Scientist: The target is a ribosomal-protein-serine acetyltransferase from Alicyclobacillaceae: MFKYQVDEHIYLAITEMRHAEALHSVIVENRDHIGQFLMFARTQTLEDTKSFVQASLSNFAAGTEIPTCIWYDNQLIGSIGLRISQANRSASIGYWISKEYEGKGVMTKCCKAMINYAFRELKLNRIEIRAIKENVRSRAIPERLGFKHEGTFRQDVKLNDELADSSVYGLLAEEWNSGS

The starting design is a 67-residue minibinder: NGFQFDLEDAERLIKFLKKELKKQREKIKNSKGKDELEKNKEIYEGIKENLEKYEKKYRELKEKEKQ

The two are predicted to dock like this:
Amino acid sequence: MFKYQVDEHIYLAITEMRHAEALHSVIVENRDHIGQFLMFARTQTLEDTKSFVQASLSNFAAGTEIPTCIWYDNQLIGSIGLRISQANRSASIGYWISKEYEGKGVMTKCCKAMINYAFRELKLNRIEIRAIKENVRSRAIPERLGFKHEGTFRQDVKLNDELADSSVYGLLAEEWNSGS
Amino acid sequence: NGFQFDLEDAERLIKFLKKELKKQREKIKNSKGKDELEKNKEIYEGIKENLEKYEKKYRELKEKEKQ
Repeated sequence: MFKYQVDEHIYLAITEMRHAEALHSVIVENRDHIGQFLMFARTQTLEDTKSFVQASLSNFAAGTEIPTCIWYDNQLIGSIGLRISQANRSASIGYWISKEYEGKGVMTKCCKAMINYAFRELKLNRIEIRAIKENVRSRAIPERLGFKHEGTFRQDVKLNDELADSSVYGLLAEEWNSGS
Repeated sequence: NGFQFDLEDAERLIKFLKKELKKQREKIKNSKGKDELEKNKEIYEGIKENLEKYEKKYRELKEKEKQ
């Protein structure tokens, strides 16, 4: 596996089709938790998971995505990825984690690793995190990592039968390097 | 630091990227209209650049294992 060792327990690995069933099992075990703000998880079938993995791999091949699974002591527990605009030297980070592994600092460490990779290896200039306004858990990560809250996009994404607002956080490479 | 991989991982990725490149060449061939053609060519160049990157890393890794 292409691994980024984050600490003694945690590594990120580039998503592979051979892990699609393990990834799907985590989604199924956590549907209500993940699905609170990420509606895909509520009804995703194994075939949907395989299609998502294939699409992610196609984007990885093209250089527009870094799709990873989060592994804790060799157990798959979540997902974190970059979606890249080379033309703008920017990317967005998307993530989710199993309920069991929340509150342990895992996602914060994974986001740090991805930010380091994006700025140092990919030579990007800007990282964005966008989360539904009410998703306090997801918003806590960019706030903890020193992102600037750049605004609220009104009625930006569908959640249930409504359109929800998104909070938008941005981080520049110069802010990350000088803040360390 | 960054993503680490051995020769077997690199060989697997290169095989995958070559498959994706071949598939994208067919998409270029079957493109309908100017906008779709240019988009498919852009994707093709992205895959090609990635393949070249990992082929270089593979050669470097293979060189190290001979030492």

Where do they meet?

Colleague: The binder's N-terminal loop lies along the target's first strand, and its two helices cover target Phe2 and the helical stretch from Leu57 to Ala62. The structures and all binding changes are computed predictions, unconfirmed by measurement. Each step is compared with the best design so far.

Scientist: Take Glu20→Gln + Tyr54→Arg. Glu20, in binder helix 1, hydrogen-bonds to target Ser58 and rests on Ala61. Tyr54, in helix 2, lies against target Phe2.

Colleague: Predicted affinity decreases sharply. Gln20 keeps Ala61 but loses the hydrogen bond, Arg54 only grazes target Phe60, and binder Lys57 loses its salt bridge to target Glu121. Either edit could be responsible.

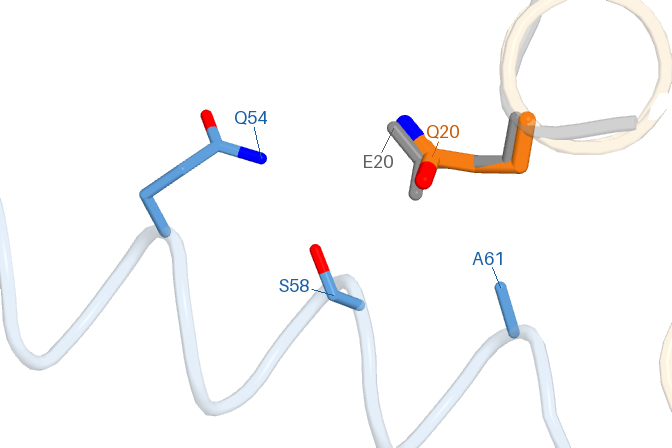
Glu20→Gln near target Gln54, Ser58 and Ala61, with the old side chain gray, the new one orange and target residues blue. Only one of the repeated predictions is pictured each time, with dashes for its possible hydrogen bonds; only those that persist from model to model count as bonds in the text.

Scientist: What about Phe3→Met + Ile47→Trp? The loop's Phe3 nestles among target Phe2, Lys3, Tyr4, Leu12, Ile14, Ile66, Thr68 and Tyr117. Ile47, in helix 2, covers target Ala61 and Ala62.

Colleague: The modelled interface deteriorates. Trp47 still covers both alanines, but Met3 reaches only target Met1. That largely hydrophobic pocket probably suits a rigid ring better than a flexible chain.

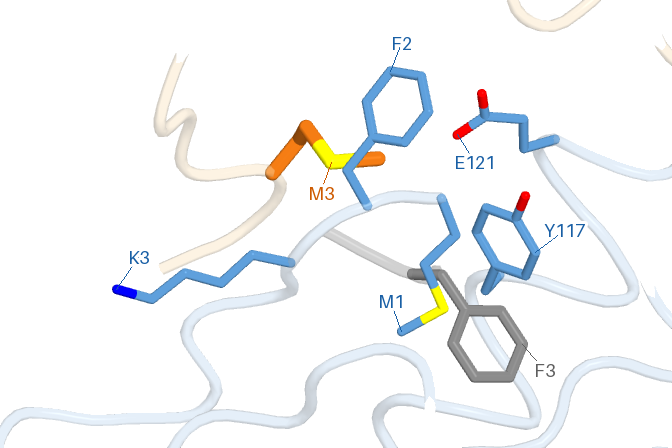
Phe3→Met, with the old binder overlaid on the new pose, near target Met1, Phe2, Lys3, Tyr117 and Glu121.

Scientist: And Glu20→Arg + Lys53→Glu? Glu20 meets target Ser58 and Ala61, while Lys53, in helix 2, has no stable contact.

Colleague: This is predicted to diminish binding greatly. Arg20 keeps both contacts and Glu53 makes none, though binder Asp9 slips off target Phe2. The charge reversals may matter, but the contacts explain little.

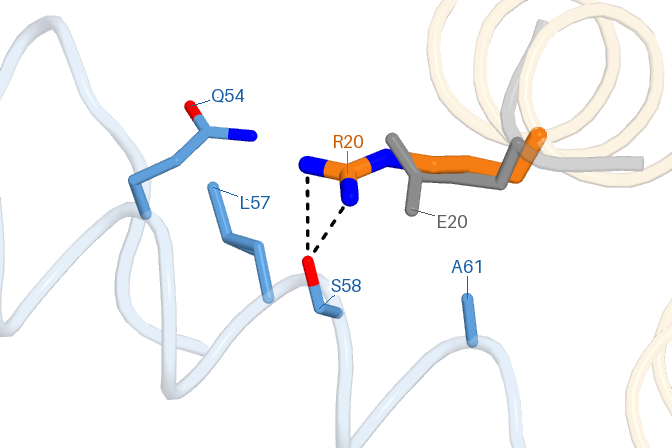
Glu20→Arg beside target Gln54, Leu57, Ser58 and Ala61.

Scientist: How does Gln4→Asp + Asp9→Leu fare? The loop's Gln4 pairs its backbone with target Lys3. Asp9, in helix 1, hydrogen-bonds to the target's Met1 backbone and touches Met1 and Phe2.

Colleague: It is expected to reduce affinity substantially. Asp4 keeps the pairing. Leu9 touches target Phe2 and Glu16, but its side chain cannot hydrogen-bond, and binder Phe3 loses target Phe2, Ile14 and Ile66. Asp9 may help keep the neighbouring loop seated.

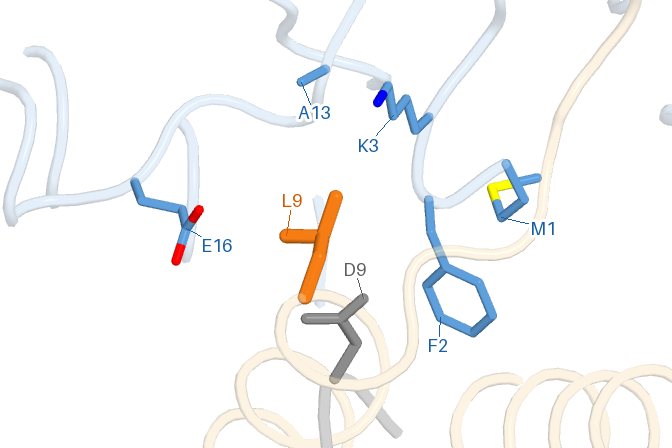
Asp9→Leu with target Met1, Phe2, Lys3, Ala13 and Glu16.

Scientist: Consider Glu20→Asp + Gly46→Met. Glu20 again starts on target Ser58 and Ala61, and Gly46, in helix 2, skims Ala61 and Ala62.

Colleague: The modelled interface deteriorates badly. The shorter Asp20 bonds to Ser58 but misses Ala61, and Met46 finds no lasting partner. Binder Phe16 also leaves Ala61, and Ile47 leaves both alanines, suggesting that the helices sit less snugly.

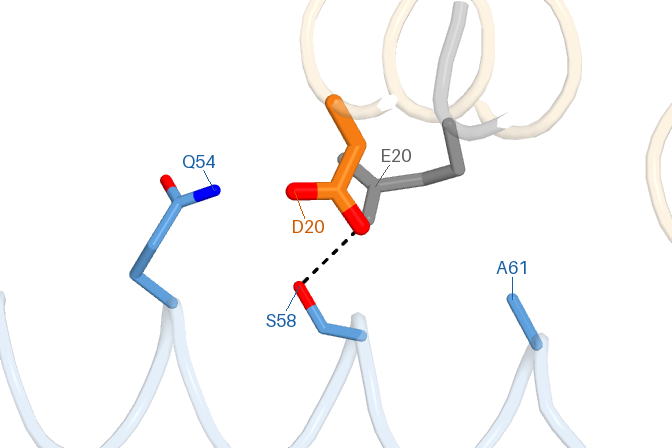
Glu20→Asp near target Gln54, Ser58 and Ala61.

Scientist: What happens with Ala10→Asn + Phe16→Leu, both in helix 1? Ala10 brushes target Phe2, and Phe16 rests on target Leu57 and Ala61.

Colleague: Predicted affinity decreases steeply. Asn10 holds no contact, and Leu16 keeps only Leu57. Leucine may be too small to span the patch that the ring covers.

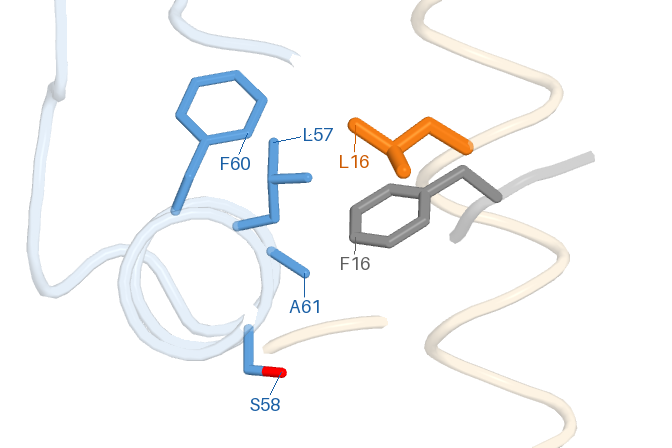
Phe16→Leu against target Leu57, Ser58, Phe60 and Ala61.

Scientist: Suppose it is Arg12→Lys + Phe16→Leu. Besides Phe16 on target Leu57 and Ala61, this involves helix 1's Arg12, which forms a salt bridge with target Glu16 but sits near the like-charged Arg18.

Colleague: That is predicted to diminish binding severely. Lys12 loses the bridge yet stays near Arg18, and Leu16 hardly reaches Leu57. Two large losses sharing Leu16 point toward the missing ring, without isolating it.

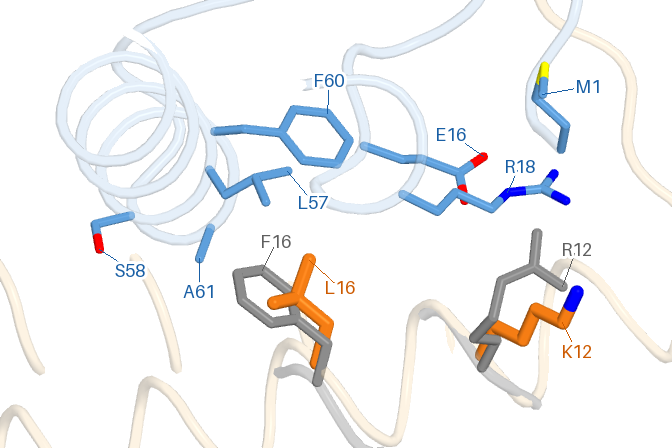
Arg12→Lys + Phe16→Leu with target Met1, Glu16, Arg18, Leu57, Ser58, Phe60 and Ala61.

Scientist: And Gly46→Leu + Asn50→Leu, in helix 2? Gly46 skims target Ala61 and Ala62, and Asn50 hydrogen-bonds to the backbone of target Phe60 and Ala61.

Colleague: These are expected to reduce affinity. Leu46 touches Ala62 and Leu50 touches Phe60 and Ala61, but the hydrogen bonds vanish, as does the Lys57 salt bridge. Backbone at the end of a target helix probably prefers an amide partner to a hydrocarbon.

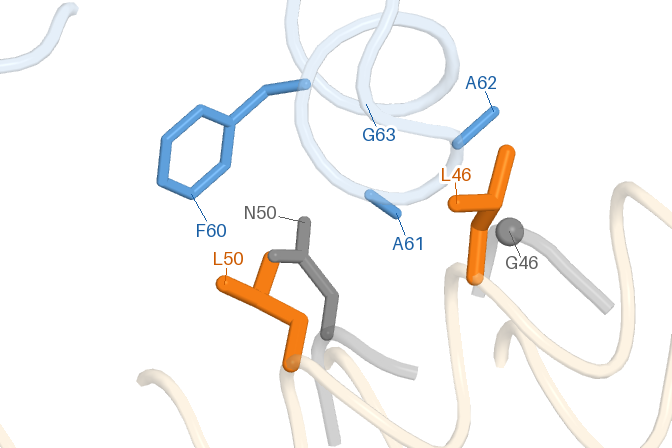
Gly46→Leu + Asn50→Leu over target Phe60, Ala61, Ala62 and Gly63.

Scientist: What of Asn1→Met + Tyr54→Val? Asn1, at the loop's tip, grazes target Tyr4, and Tyr54 lies on target Phe2.

Colleague: The modelled interface deteriorates greatly. The binder's new Met1 gains a backbone hydrogen bond to Tyr4, but Val54 has no stable contact, and Lys57 again parts from target Glu121. Valine is probably too short to reach Phe2.

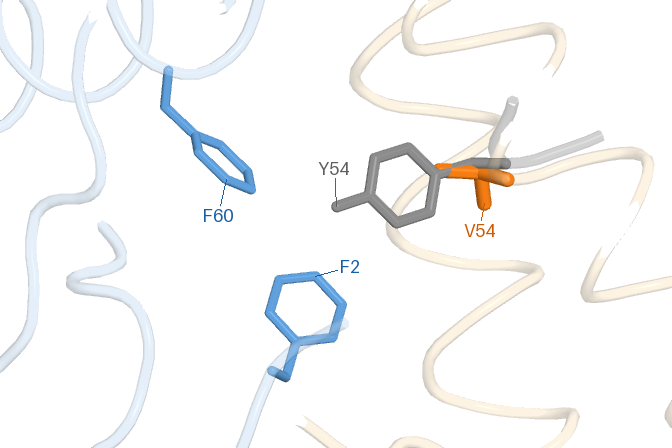
Tyr54→Val near target Phe2 and Phe60.

Scientist: Take Phe16→Ile + Tyr54→Ile, replacing the ring on target Leu57 and Ala61 and the ring on target Phe2.

Colleague: A large decrease in predicted affinity follows. Ile16 merely brushes target Glu16, Ile54 brushes target Phe60, and the Lys57 bridge breaks. Hydrophobicity alone seems insufficient without the rings' reach.

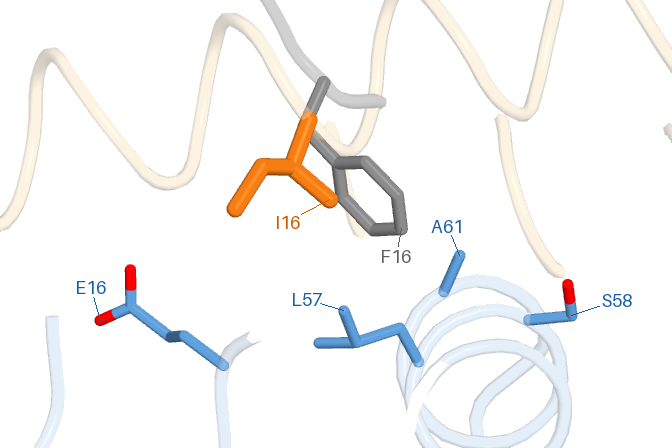
Phe16→Ile with target Glu16, Leu57, Ser58 and Ala61.

Scientist: How about Phe5→Tyr + Ala10→Leu? The loop's Phe5 lies against target Phe2, which Ala10 only brushes.

Colleague: The pair is predicted to boost binding, and both edits carry forward into the best design so far. Tyr5 keeps its contact and Leu10 now presses on Phe2, although binder Phe3 loses target Leu12. Fuller burial of Phe2 is a plausible reason, but the edits' shares are unknown.

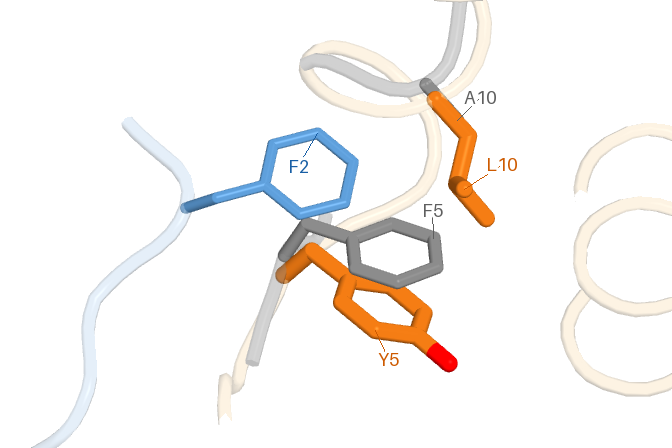
Phe5→Tyr + Ala10→Leu around target Phe2.

Scientist: And Gln4→Glu + Leu13→Asp? Gln4 pairs with the backbone of target Lys3, and Leu13, in helix 1, touches target Phe2 and Phe60.

Colleague: Predicted affinity decreases drastically, and the binder shifts. Glu4 loses the pairing, Asp13 touches only target Met1, and binder Phe3 loses target Lys3, Ile14 and Ile66. A carboxylate between two aromatic rings would likely be costly to bury.

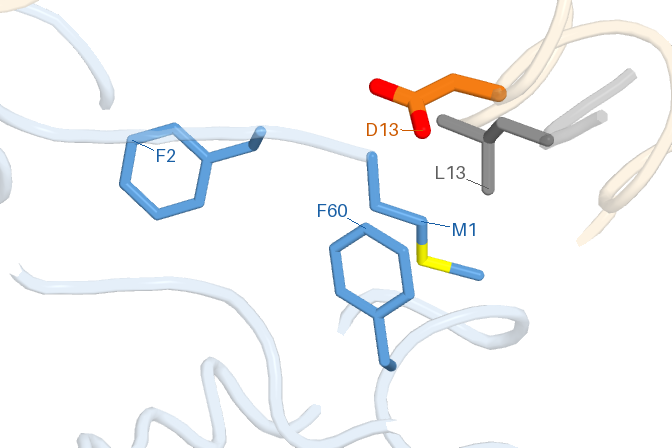
Leu13→Asp with target Met1, Phe2 and Phe60.

Scientist: What does Ile47→Val + Glu49→Arg do? Ile47 covers target Ala61 and Ala62, while Glu49, on the same binder helix, has no stable contact.

Colleague: Predicted affinity is essentially unchanged, and neither edit is kept. Val47 covers both alanines and Arg49 stays uninvolved, so this shallow patch apparently tolerates a smaller branched side chain.

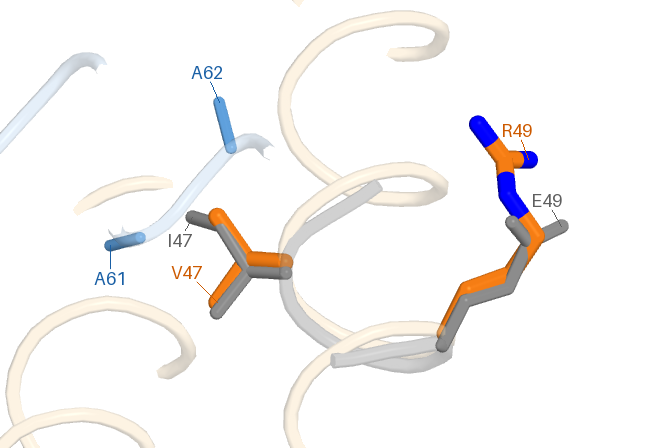
Ile47→Val + Glu49→Arg near target Ala61 and Ala62.

Scientist: Consider Gly2→Tyr + Arg12→Glu. The loop's Gly2 skims target Lys3 and Tyr4. In the best design so far, Arg12 lies near target Arg18, without its earlier salt bridge.

Colleague: The modelled interface improves, and both edits are kept. Tyr2 spreads over target Tyr4, Asn116, Tyr117 and Glu121. Glu12 makes no lasting contact but removes the like-charge pairing. Added surface, reduced repulsion or both could explain the gain, which comes despite losing the Lys57 bridge.

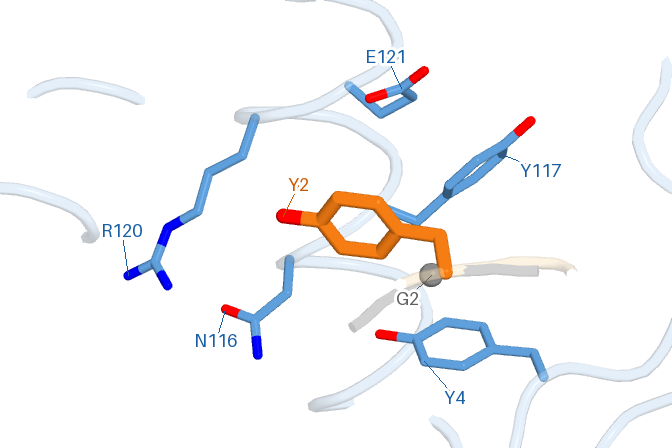
Gly2→Tyr with target Tyr4, Asn116, Tyr117, Arg120 and Glu121.

Scientist: And Asn1→Val + Ile47→Phe? Asn1 grazes target Tyr4, and Ile47 covers target Ala61 and Ala62.

Colleague: This is expected to reduce affinity markedly. Phe47 keeps both alanines and the Lys57 bridge returns. Val1 settles on target Tyr4 and Ala113, while binder Tyr2 loses Tyr4, Asn116 and Tyr117. Valine may displace its neighbour, though the bulkier Phe47 could also contribute.

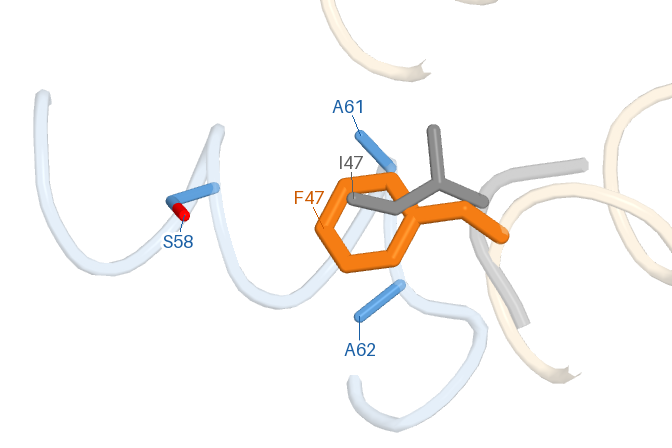
Ile47→Phe above target Ser58, Ala61 and Ala62.

Scientist: Which design is best overall?

Colleague: The one carrying Gly2→Tyr + Phe5→Tyr + Ala10→Leu + Arg12→Glu. Its interface is confidently modelled, and it is predicted to bind better than the start: NYFQYDLEDLEELIKFLKKELKKQREKIKNSKGKDELEKNKEIYEGIKENLEKYEKKYRELKEKEKQ

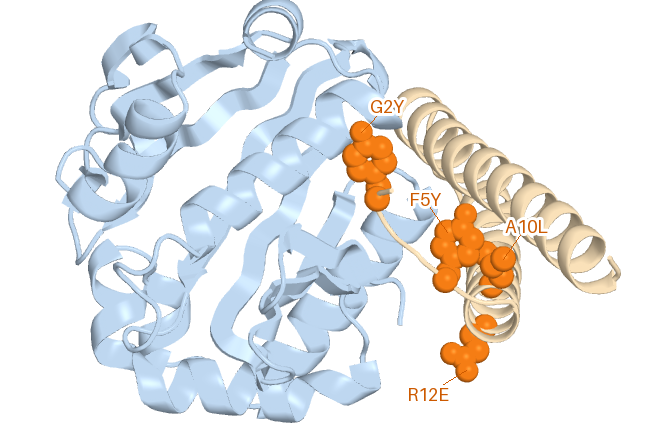
The whole final complex, with the target pale blue, the binder pale orange and side chains that differ from the start as orange spheres.

Scientist: So what does this target want from a binder?

Colleague: With the caution that every edit came paired, the predictions favor an aromatic loop: Phe3 in the pocket by target Ile14 and Ile66, Tyr2 against target Tyr4 and Tyr117, and backbone pairing at position 4. They favor enclosing target Phe2 with binder Tyr5, Leu10 and Leu13, and covering the target's Leu57 to Ala62 stretch with Phe16, Leu17 and a compact branched residue at 47. The binder's Asp9, Glu20 and Asn50 supply hydrogen bonds worth keeping, while its Lys57 salt bridge appears dispensable. Tyr54 is best retained too, although it is not among the final contacts.

They disfavor losing the rings at binder positions 3 and 16, charge at 13, hydrocarbon at 9 or 50, and bulk at 46 or 47. Positive charge at 12, near target Arg18, may also be worth avoiding.